The target is a polymer-forming cytoskeletal protein from Pseudomonadota, possibly a single domain of it.

Target sequence: MSDTPRRRHADRISGSPTFIGDGTTLNGNLDCQGDLVVGGKVVGDCSVCGVVTLSEGGRWEGKLEANNAILAGEVEGTVLIREKLEIRKTARIKGTVQARVIAVAEGAVIDGEMAVTSGAPVVEYQEKRRS

The site spans strands and loops, mixing hydrophobic side chains with polar and charged ones. The binder is an antibody Fv, numbered sequentially along each chain rather than by an antibody convention.

Starting design: VH: EVKLHQSGAELVNPGASVKISCKAPGYIFKNLTIEWVKQRPGHGLEWIGEINAGNGKTNYNEKFKDKATFTADTSSNTAYMQLSSLTSDDSAVYYCAKFPLDYWGQGTTVTVSS VL: DIELTQSPSSMYASLGERVTITCKASQDIKKVLNWFQQKPGKSPKTLIYHAKKLMDGVPSRFSGSGSGQDYSLIISSLEFEDMGIYYCLQGLKFPYTFGGGTKLELK

Backbone model:
Amino acid sequence: MSDTPRRRHADRISGSPTFIGDGTTLNGNLDCQGDLVVGGKVVGDCSVCGVVTLSEGGRWEGKLEANNAILAGEVEGTVLIREKLEIRKTARIKGTVQARVIAVAEGAVIDGEMAVTSGAPVVEYQEKRRS
Amino acid sequence: EVKLHQSGAELVNPGASVKISCKAPGYIFKNLTIEWVKQRPGHGLEWIGEINAGNGKTNYNEKFKDKATFTADTSSNTAYMQLSSLTSDDSAVYYCAKFPLDYWGQGTTVTVSS
Amino acid sequence: DIELTQSPSSMYASLGERVTITCKASQDIKKVLNWFQQKPGKSPKTLIYHAKKLMDGVPSRFSGSGSGQDYSLIISSLEFEDMGIYYCLQGLKFPYTFGGGTKLELK
Repeated sequence: MSDTPRRRHADRISGSPTFIGDGTTLNGNLDCQGDLVVGGKVVGDCSVCGVVTLSEGGRWEGKLEANNAILAGEVEGTVLIREKLEIRKTARIKGTVQARVIAVAEGAVIDGEMAVTSGAPVVEYQEKRRS
Repeated sequence: EVKLHQSGAELVNPGASVKISCKAPGYIFKNLTIEWVKQRPGHGLEWIGEINAGNGKTNYNEKFKDKATFTADTSSNTAYMQLSSLTSDDSAVYYCAKFPLDYWGQGTTVTVSS
Repeated sequence: DIELTQSPSSMYASLGERVTITCKASQDIKKVLNWFQQKPGKSPKTLIYHAKKLMDGVPSRFSGSGSGQDYSLIISSLEFEDMGIYYCLQGLKFPYTFGGGTKLELK
């Protein structure tokens, strides 16, 4: 991954996600090689190598493609996850959701299709208190 | 308008191996899963399998498990499919496509001489 | 393996005609179905994913419908460039599988 690592610089940068903070609206397409955390609003399409986290209060309108995702905010559109998708209790999703494995917390609202491409049923669970 | 680009046609002897490449200029390669598909006249289309370029994970159609091997080289942003122990049944056009099979390469014709 | 049965295997249609091609799955595929077109000597071109979502640049005369096991591709008013072979594909469960194709010819 790193081409020319410097000890101090690499320590600060390594493992840092891309943040789109609360109060930010991005209109456009995103391609992100690392992890992405969205607390604001994205209107557009995204392709991500790592984990996408849509925080409570975050909003996504469009197509979201990633290897893994954790959704706690609002989505309107298409969610295409190649591996694992976790839908937290605060999530509100309107549209189509596809992943190899989908876990849905009690309290989440999904208005649309959920497709589990491993062939297994959707895993439903209850979020722990203080988690 | 970014496209998947495959290596050129191959004429090979029975029993040999061939390696087909698939490049995806204009994509972040590690964000892709590359799908591989075989097409023969009279036999339709068959999914061979896939490789996640980001983590190297593969899924093979059991029918092709002993025939095809996928690799992905992140330094050259290229996915490969190697076909081994070629027979006349392996003569086909082979496609790469990106997940979820929304964009396709131009195809690579493999001809196994008799 | 999930089998996809396309109907018809071939058909003739006139310009301006409404064309319907069907794809029946052996089990519920939860709308994880693509439609693509292939012209002679060319690579496939995906028209529709997730049963009804149109790819960018695909004319609006194309539409998809269905759920569960039963899906349709509809061309509302056939044009000359629509000739070719149409395939469905399920992407729900490995191995991904294709329909046998529907050859659409001008009459």

All structures and binding changes here come from computer prediction, not laboratory measurement.

## Round 1

What does heavy-chain Ile28→Thr do in CDR-H1?

Result: It is predicted to strengthen binding. Isoleucine rests against the target's Asp31 and Gln33, whereas threonine hydrogen-bonds to Asp31. A hydroxyl probably suits these polar neighbors better than hydrocarbon does. The backbone of heavy-chain Gly26 and Tyr27 also gains hydrogen bonding to target Gln33. The swap is carried forward.

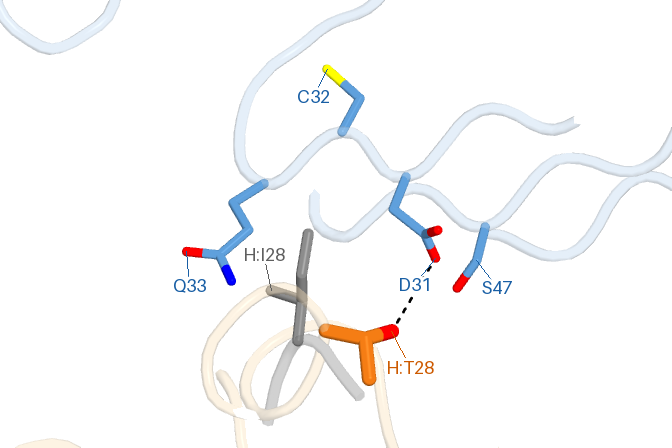
Heavy-chain Ile28→Thr near target Asp31 and Gln33, with the old side chain gray, the new one orange and target residues blue. Each close-up shows one of several predicted models, with close polar atoms joined by dashes; a bond that most other predictions lack is treated as absent in the text.

## Round 2

How does heavy-chain Asn31→Tyr fare in the same loop?

Result: The calculation strongly disfavors it. Asparagine lies against target residues Ser47 to Cys49, hydrogen-bonding to their backbone. With tyrosine, no reliable bound arrangement emerges. The ring may be too bulky here, and the swap is dropped.

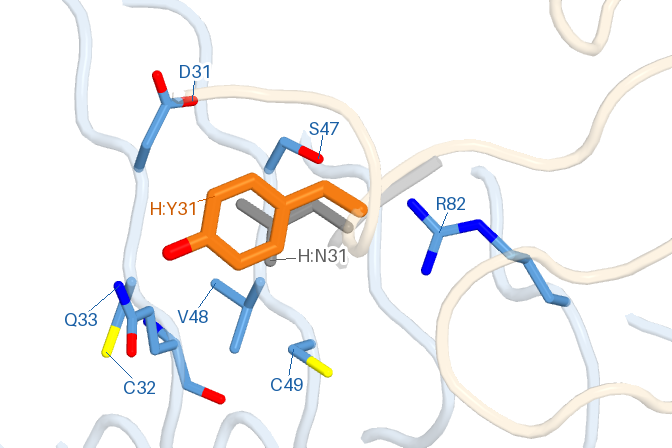
Heavy-chain Asn31→Tyr beside target Ser47, Val48, Cys49 and Arg82.

## Round 3

And heavy-chain Gly26→Gln, at the start of CDR-H1?

Result: Predicted binding is essentially unchanged. Both residues hydrogen-bond to target Gln33 through their own backbone, so the added side chain apparently contributes little. Glycine stays.

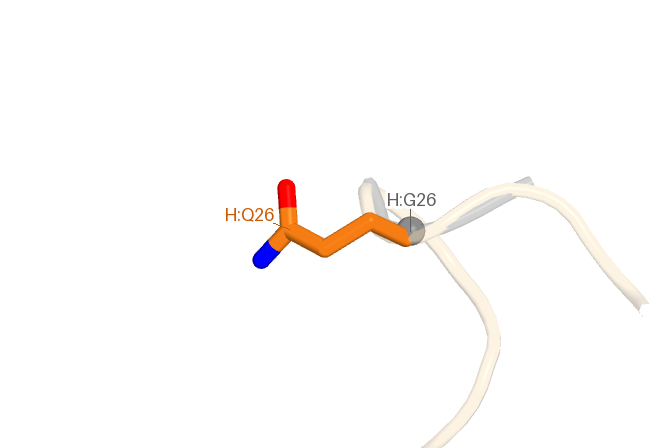
Heavy-chain Gly26→Gln, with no target residue near enough to be drawn.

## Round 4

What follows from heavy-chain Gly26→Pro + heavy-chain Asn59→Gly + light-chain Lys53→Arg?

Result: The variant is more likely to bind, by the model. In CDR-L2, lysine only grazes target Thr78, while arginine, with its longer reach, hydrogen-bonds to it and rests on Gly77. Proline gives up the backbone bond to target Gln33, and position 59 in CDR-H2 has no lasting contact either way. Heavy-chain Asn31 gains a hydrogen bond to target Asn67. Arginine is a plausible contributor, but no swap is isolated. All three join the best design so far.

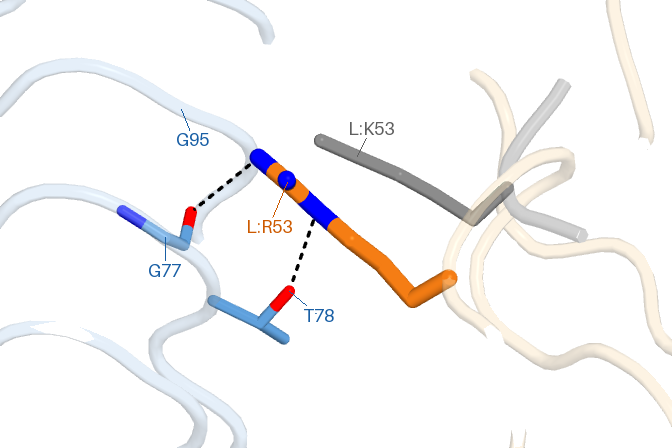
Light-chain Lys53→Arg near target Gly77, Thr78 and Gly95.

## Round 5

What happens with light-chain Lys30→Trp in CDR-L1?

Result: It is predicted to weaken binding sharply. Lysine lies against target Ala115, and with tryptophan the model cannot place the antibody with confidence. A broad, rigid ring may not fit where a flexible chain does. Lysine is retained.

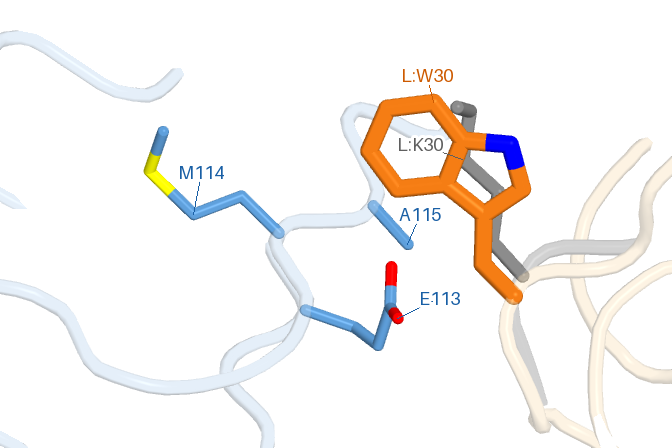
Light-chain Lys30→Trp beside target Glu113, Met114 and Ala115.

## Round 6

How does the model respond to heavy-chain Asn31→Lys?

Result: The variant is much less likely to bind, by the model. Lysine forms a salt bridge with target Asp31 but loses asparagine's hydrogen bonds to Asn67 and the Gln33 backbone. The antibody shifts, breaking the salt bridge between heavy-chain Asp102 and target Lys63. The new charge pair apparently cannot make up for the disturbed fit, so asparagine stays.

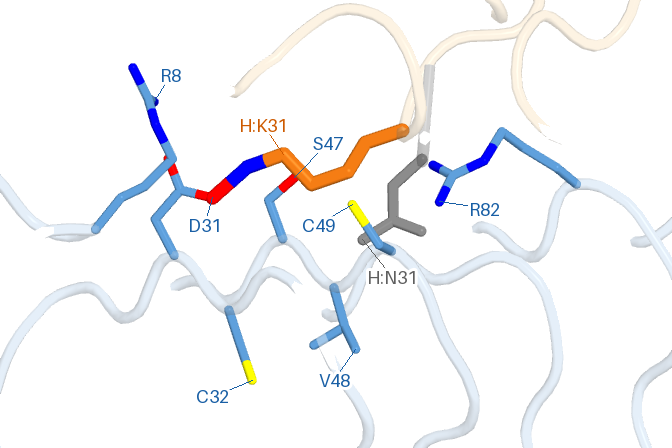
Heavy-chain Asn31→Lys among target Asp31, Val48, Cys49 and Arg82.

## Round 7

Where does heavy-chain Asp102→Leu + heavy-chain Tyr103→His + light-chain Val32→Thr lead?

Result: The set is heavily disfavored by the calculation, and no dependable complex is found. In the best design so far, Asp102 in CDR-H3 pairs with target Lys63, despite lying near the like-charged Glu65. Tyr103 has no stable contact, and Val32 in CDR-L1 touches target Gln98. Leucine cannot form a salt bridge, which may matter, though the effects cannot be separated. None is kept.

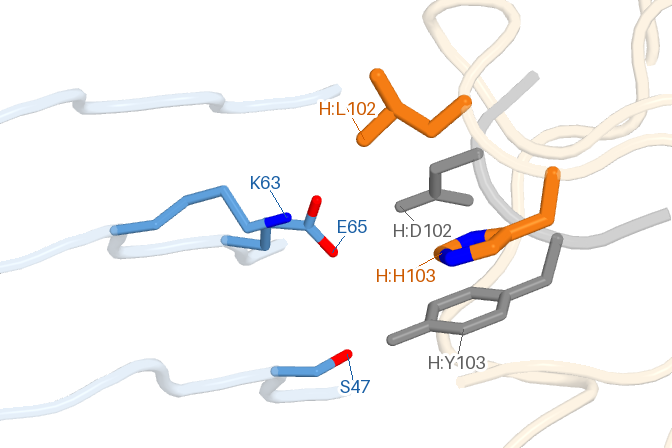
Heavy-chain Asp102→Leu + Tyr103→His near target Ser47, Lys63 and Glu65.

## Round 8

What about heavy-chain Asn31→Thr + light-chain Lys30→Val + light-chain His50→Trp?

Result: Predicted binding weakens greatly. Threonine hydrogen-bonds to target Ser47 instead of Gln33 and Asn67, and valine loses lysine's contact with Ala115. In CDR-L2, tryptophan keeps histidine's hydrogen bond to target Gln98 but trades Thr78 and Leu80 for Glu113 and Ala115. Heavy-chain Phe99 also leaves target Leu80. Uncovering that leucine may be costly, but no single swap can be blamed. The set is discarded.

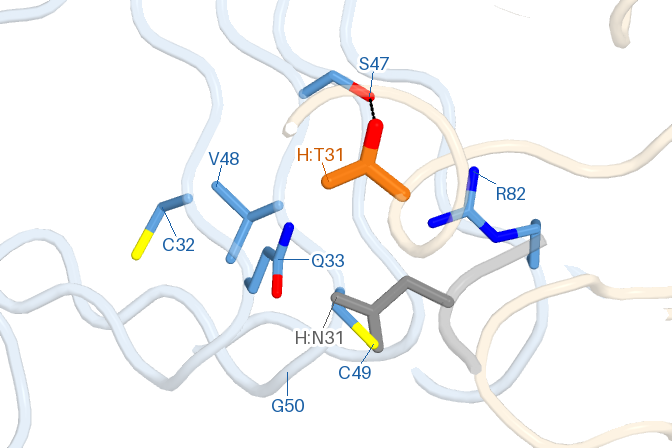
Heavy-chain Asn31→Thr beside target Gln33, Ser47, Val48 and Cys49.

## Round 9

What comes of heavy-chain Leu32→Tyr + heavy-chain Phe99→Ile + light-chain Tyr49→Pro?

Result: The model rates this variant far less likely to bind and offers no trustworthy arrangement for it. Beforehand, Leu32 in CDR-H1 meets target Val48, Phe99 in CDR-H3 covers Leu80 and Arg82, and framework Tyr49 lies on Lys63 and Thr78. The swaps reshape all these surfaces, and proline could also distort the backbone, so the cause remains open. The original residues stay.

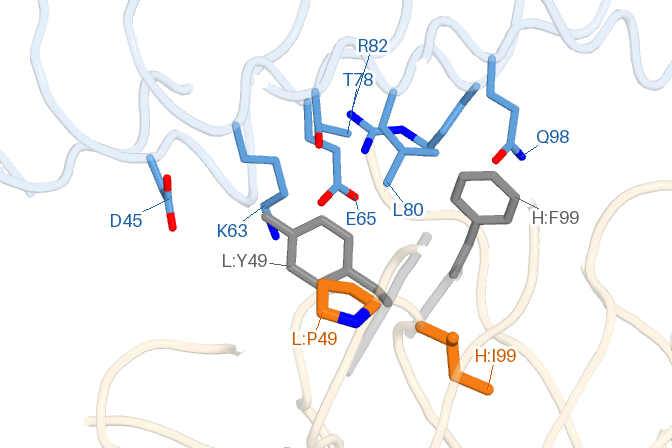
Heavy-chain Phe99→Ile + light-chain Tyr49→Pro, laid onto the earlier design's pose near target Lys63, Thr78, Leu80 and Arg82.

## Round 10

How do heavy-chain Tyr27→Trp + Leu32→Ile + Phe99→Trp fare together?

Result: They are predicted to weaken binding. Trp27 stays against target Gln33, adding a backbone hydrogen bond, and Trp99 still covers Leu80 and Arg82. Isoleucine, however, loses leucine's contact with target Val48, and the bond between heavy-chain Asn31 and target Asn67 disappears. Side-chain shape may matter even when chemistry is conserved, though each swap's share is unknown. They are not carried forward.

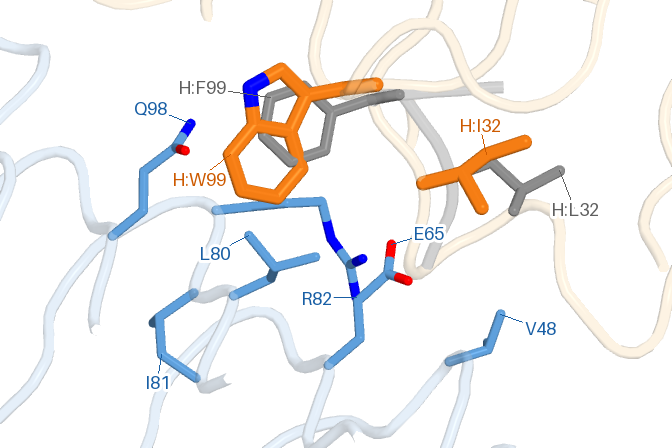
Heavy-chain Phe99→Trp + Leu32→Ile near target Val48, Leu80 and Arg82.

## Round 11

What does heavy-chain Phe99→Tyr do on its own?

Result: The calculation disfavors it by a wide margin. Tyrosine keeps the contact with target Arg82 and hydrogen-bonds to Gln98, but no longer lies on Leu80. Heavy-chain Glu50 gains a salt bridge with target Arg100. These polar gains seem a poor exchange for the hydrophobic fit, and phenylalanine remains.

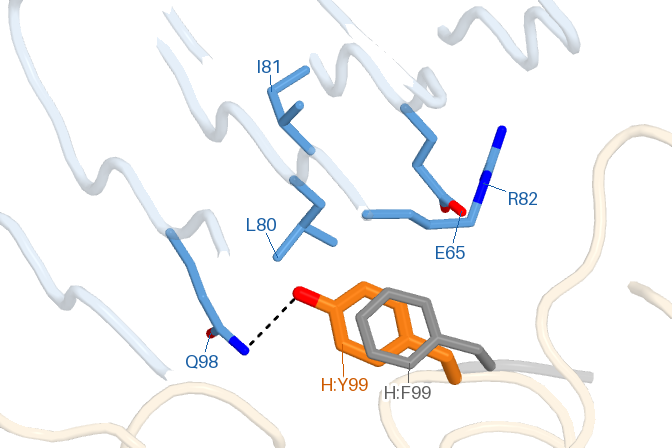
Heavy-chain Phe99→Tyr beside target Leu80, Arg82 and Gln98.

## Round 12

What is the effect of heavy-chain Asn31→Gln + light-chain Arg53→Ile + light-chain Leu92→Phe?

Result: A large loss of binding is predicted. Glutamine keeps the bond to the target's Gln33 backbone but not to Asn67. Isoleucine cannot hydrogen-bond to target Thr78 and only brushes it, while phenylalanine in CDR-L3 touches Ala115 as leucine does. The salt bridge from heavy-chain Asp102 to target Lys63 also breaks. The lost polar contacts may together explain the drop, and the set is left behind.

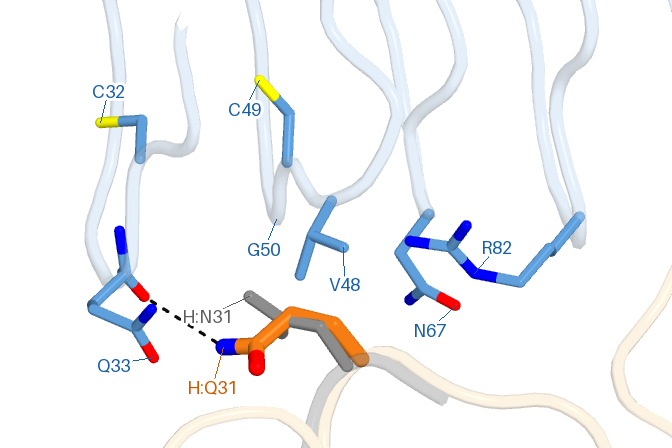
Heavy-chain Asn31→Gln near target Gln33, Cys49, Asn67 and Arg82.

## Round 13

What about heavy-chain Thr33→Ile in CDR-H1?

Result: The swap is favored by the calculation. Threonine scarcely reaches target Arg82, whereas isoleucine settles against it. Although arginine has a charged tip, its hydrocarbon stem can support nonpolar packing, which probably suits the larger side chain. Ile33 joins the best design so far.

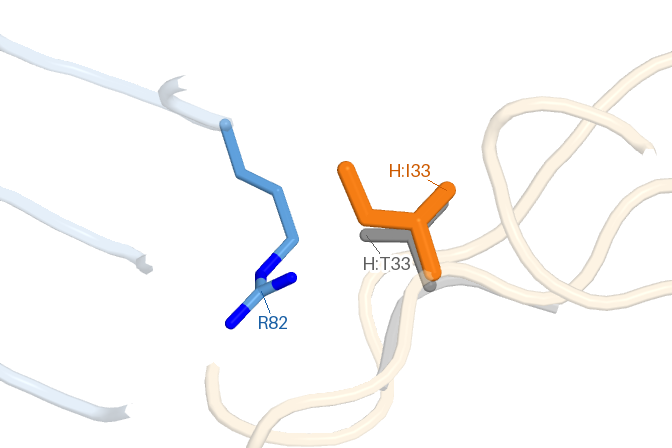
Heavy-chain Thr33→Ile beside target Arg82.

## Round 14

How does heavy-chain Lys98→Arg + heavy-chain Pro100→Thr + light-chain Tyr49→Glu turn out?

Result: By the model, this variant is far less likely to bind. In CDR-H3, arginine loses lysine's salt bridge with target Glu65 despite keeping its charge, while threonine touches Leu80 as proline does. Glutamate replaces tyrosine's packing on target Lys63 and Thr78 with a salt bridge to Lys63, and heavy-chain Asp102 loses that partner. Disrupted charge pairing is a plausible cause, though no swap is tested alone. The set is dropped.

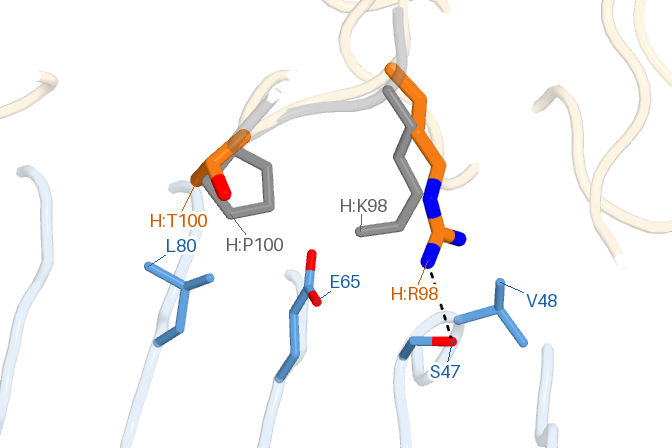
Heavy-chain Lys98→Arg + Pro100→Thr near target Ser47, Val48, Glu65 and Leu80.

## What the target asks of a binder

The best design overall carries heavy-chain Gly26→Pro + Ile28→Thr + Thr33→Ile + Asn59→Gly and light-chain Lys53→Arg. The model is confident in its interface and rates it far more likely to bind than the starting design.

Final design: VH: EVKLHQSGAELVNPGASVKISCKAPPYTFKNLIIEWVKQRPGHGLEWIGEINAGNGKTGYNEKFKDKATFTADTSSNTAYMQLSSLTSDDSAVYYCAKFPLDYWGQGTTVTVSS VL: DIELTQSPSSMYASLGERVTITCKASQDIKKVLNWFQQKPGKSPKTLIYHAKRLMDGVPSRFSGSGSGQDYSLIISSLEFEDMGIYYCLQGLKFPYTFGGGTKLELK

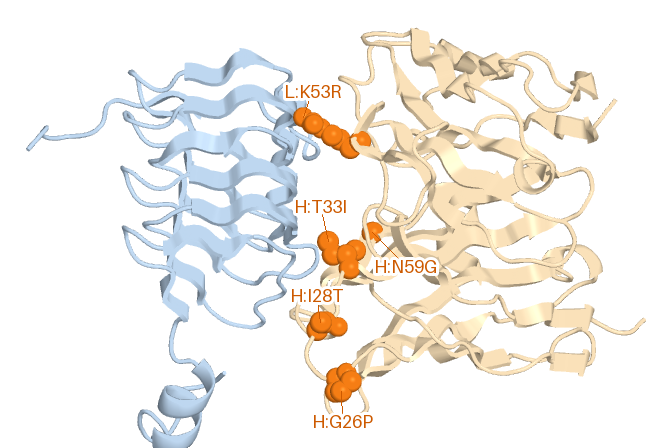
The final complex, with the target pale blue, the binder pale orange and side chains that differ from the start as orange spheres.

The predictions favor nonpolar cover for target Leu80 and Arg82, supplied by heavy-chain Phe99, Pro100 and Ile33. Target Val48 meets heavy-chain Leu32 and the small, polar Thr28, which ends up packing there rather than bonding to target Asp31. Heavy-chain position 31 appears to need asparagine's short amide, hydrogen-bonding to target Asn67 and the Gln33 backbone.

The favored design also pairs heavy-chain Lys98 with target Glu65, and heavy-chain Asp102 with target Lys63. Light-chain Tyr49, His50 and Arg53 gather around target Thr78, offering rings for packing and polar groups for hydrogen bonds to Gln98 and Thr78. The evidence for these positions comes only from combined swaps.

The predictions argue against tyrosine or lysine at heavy-chain 31, tryptophan at light-chain 30, and an added hydroxyl on heavy-chain Phe99. More broadly, they disfavor gaining a salt bridge or hydrogen bond at the expense of the surrounding fit.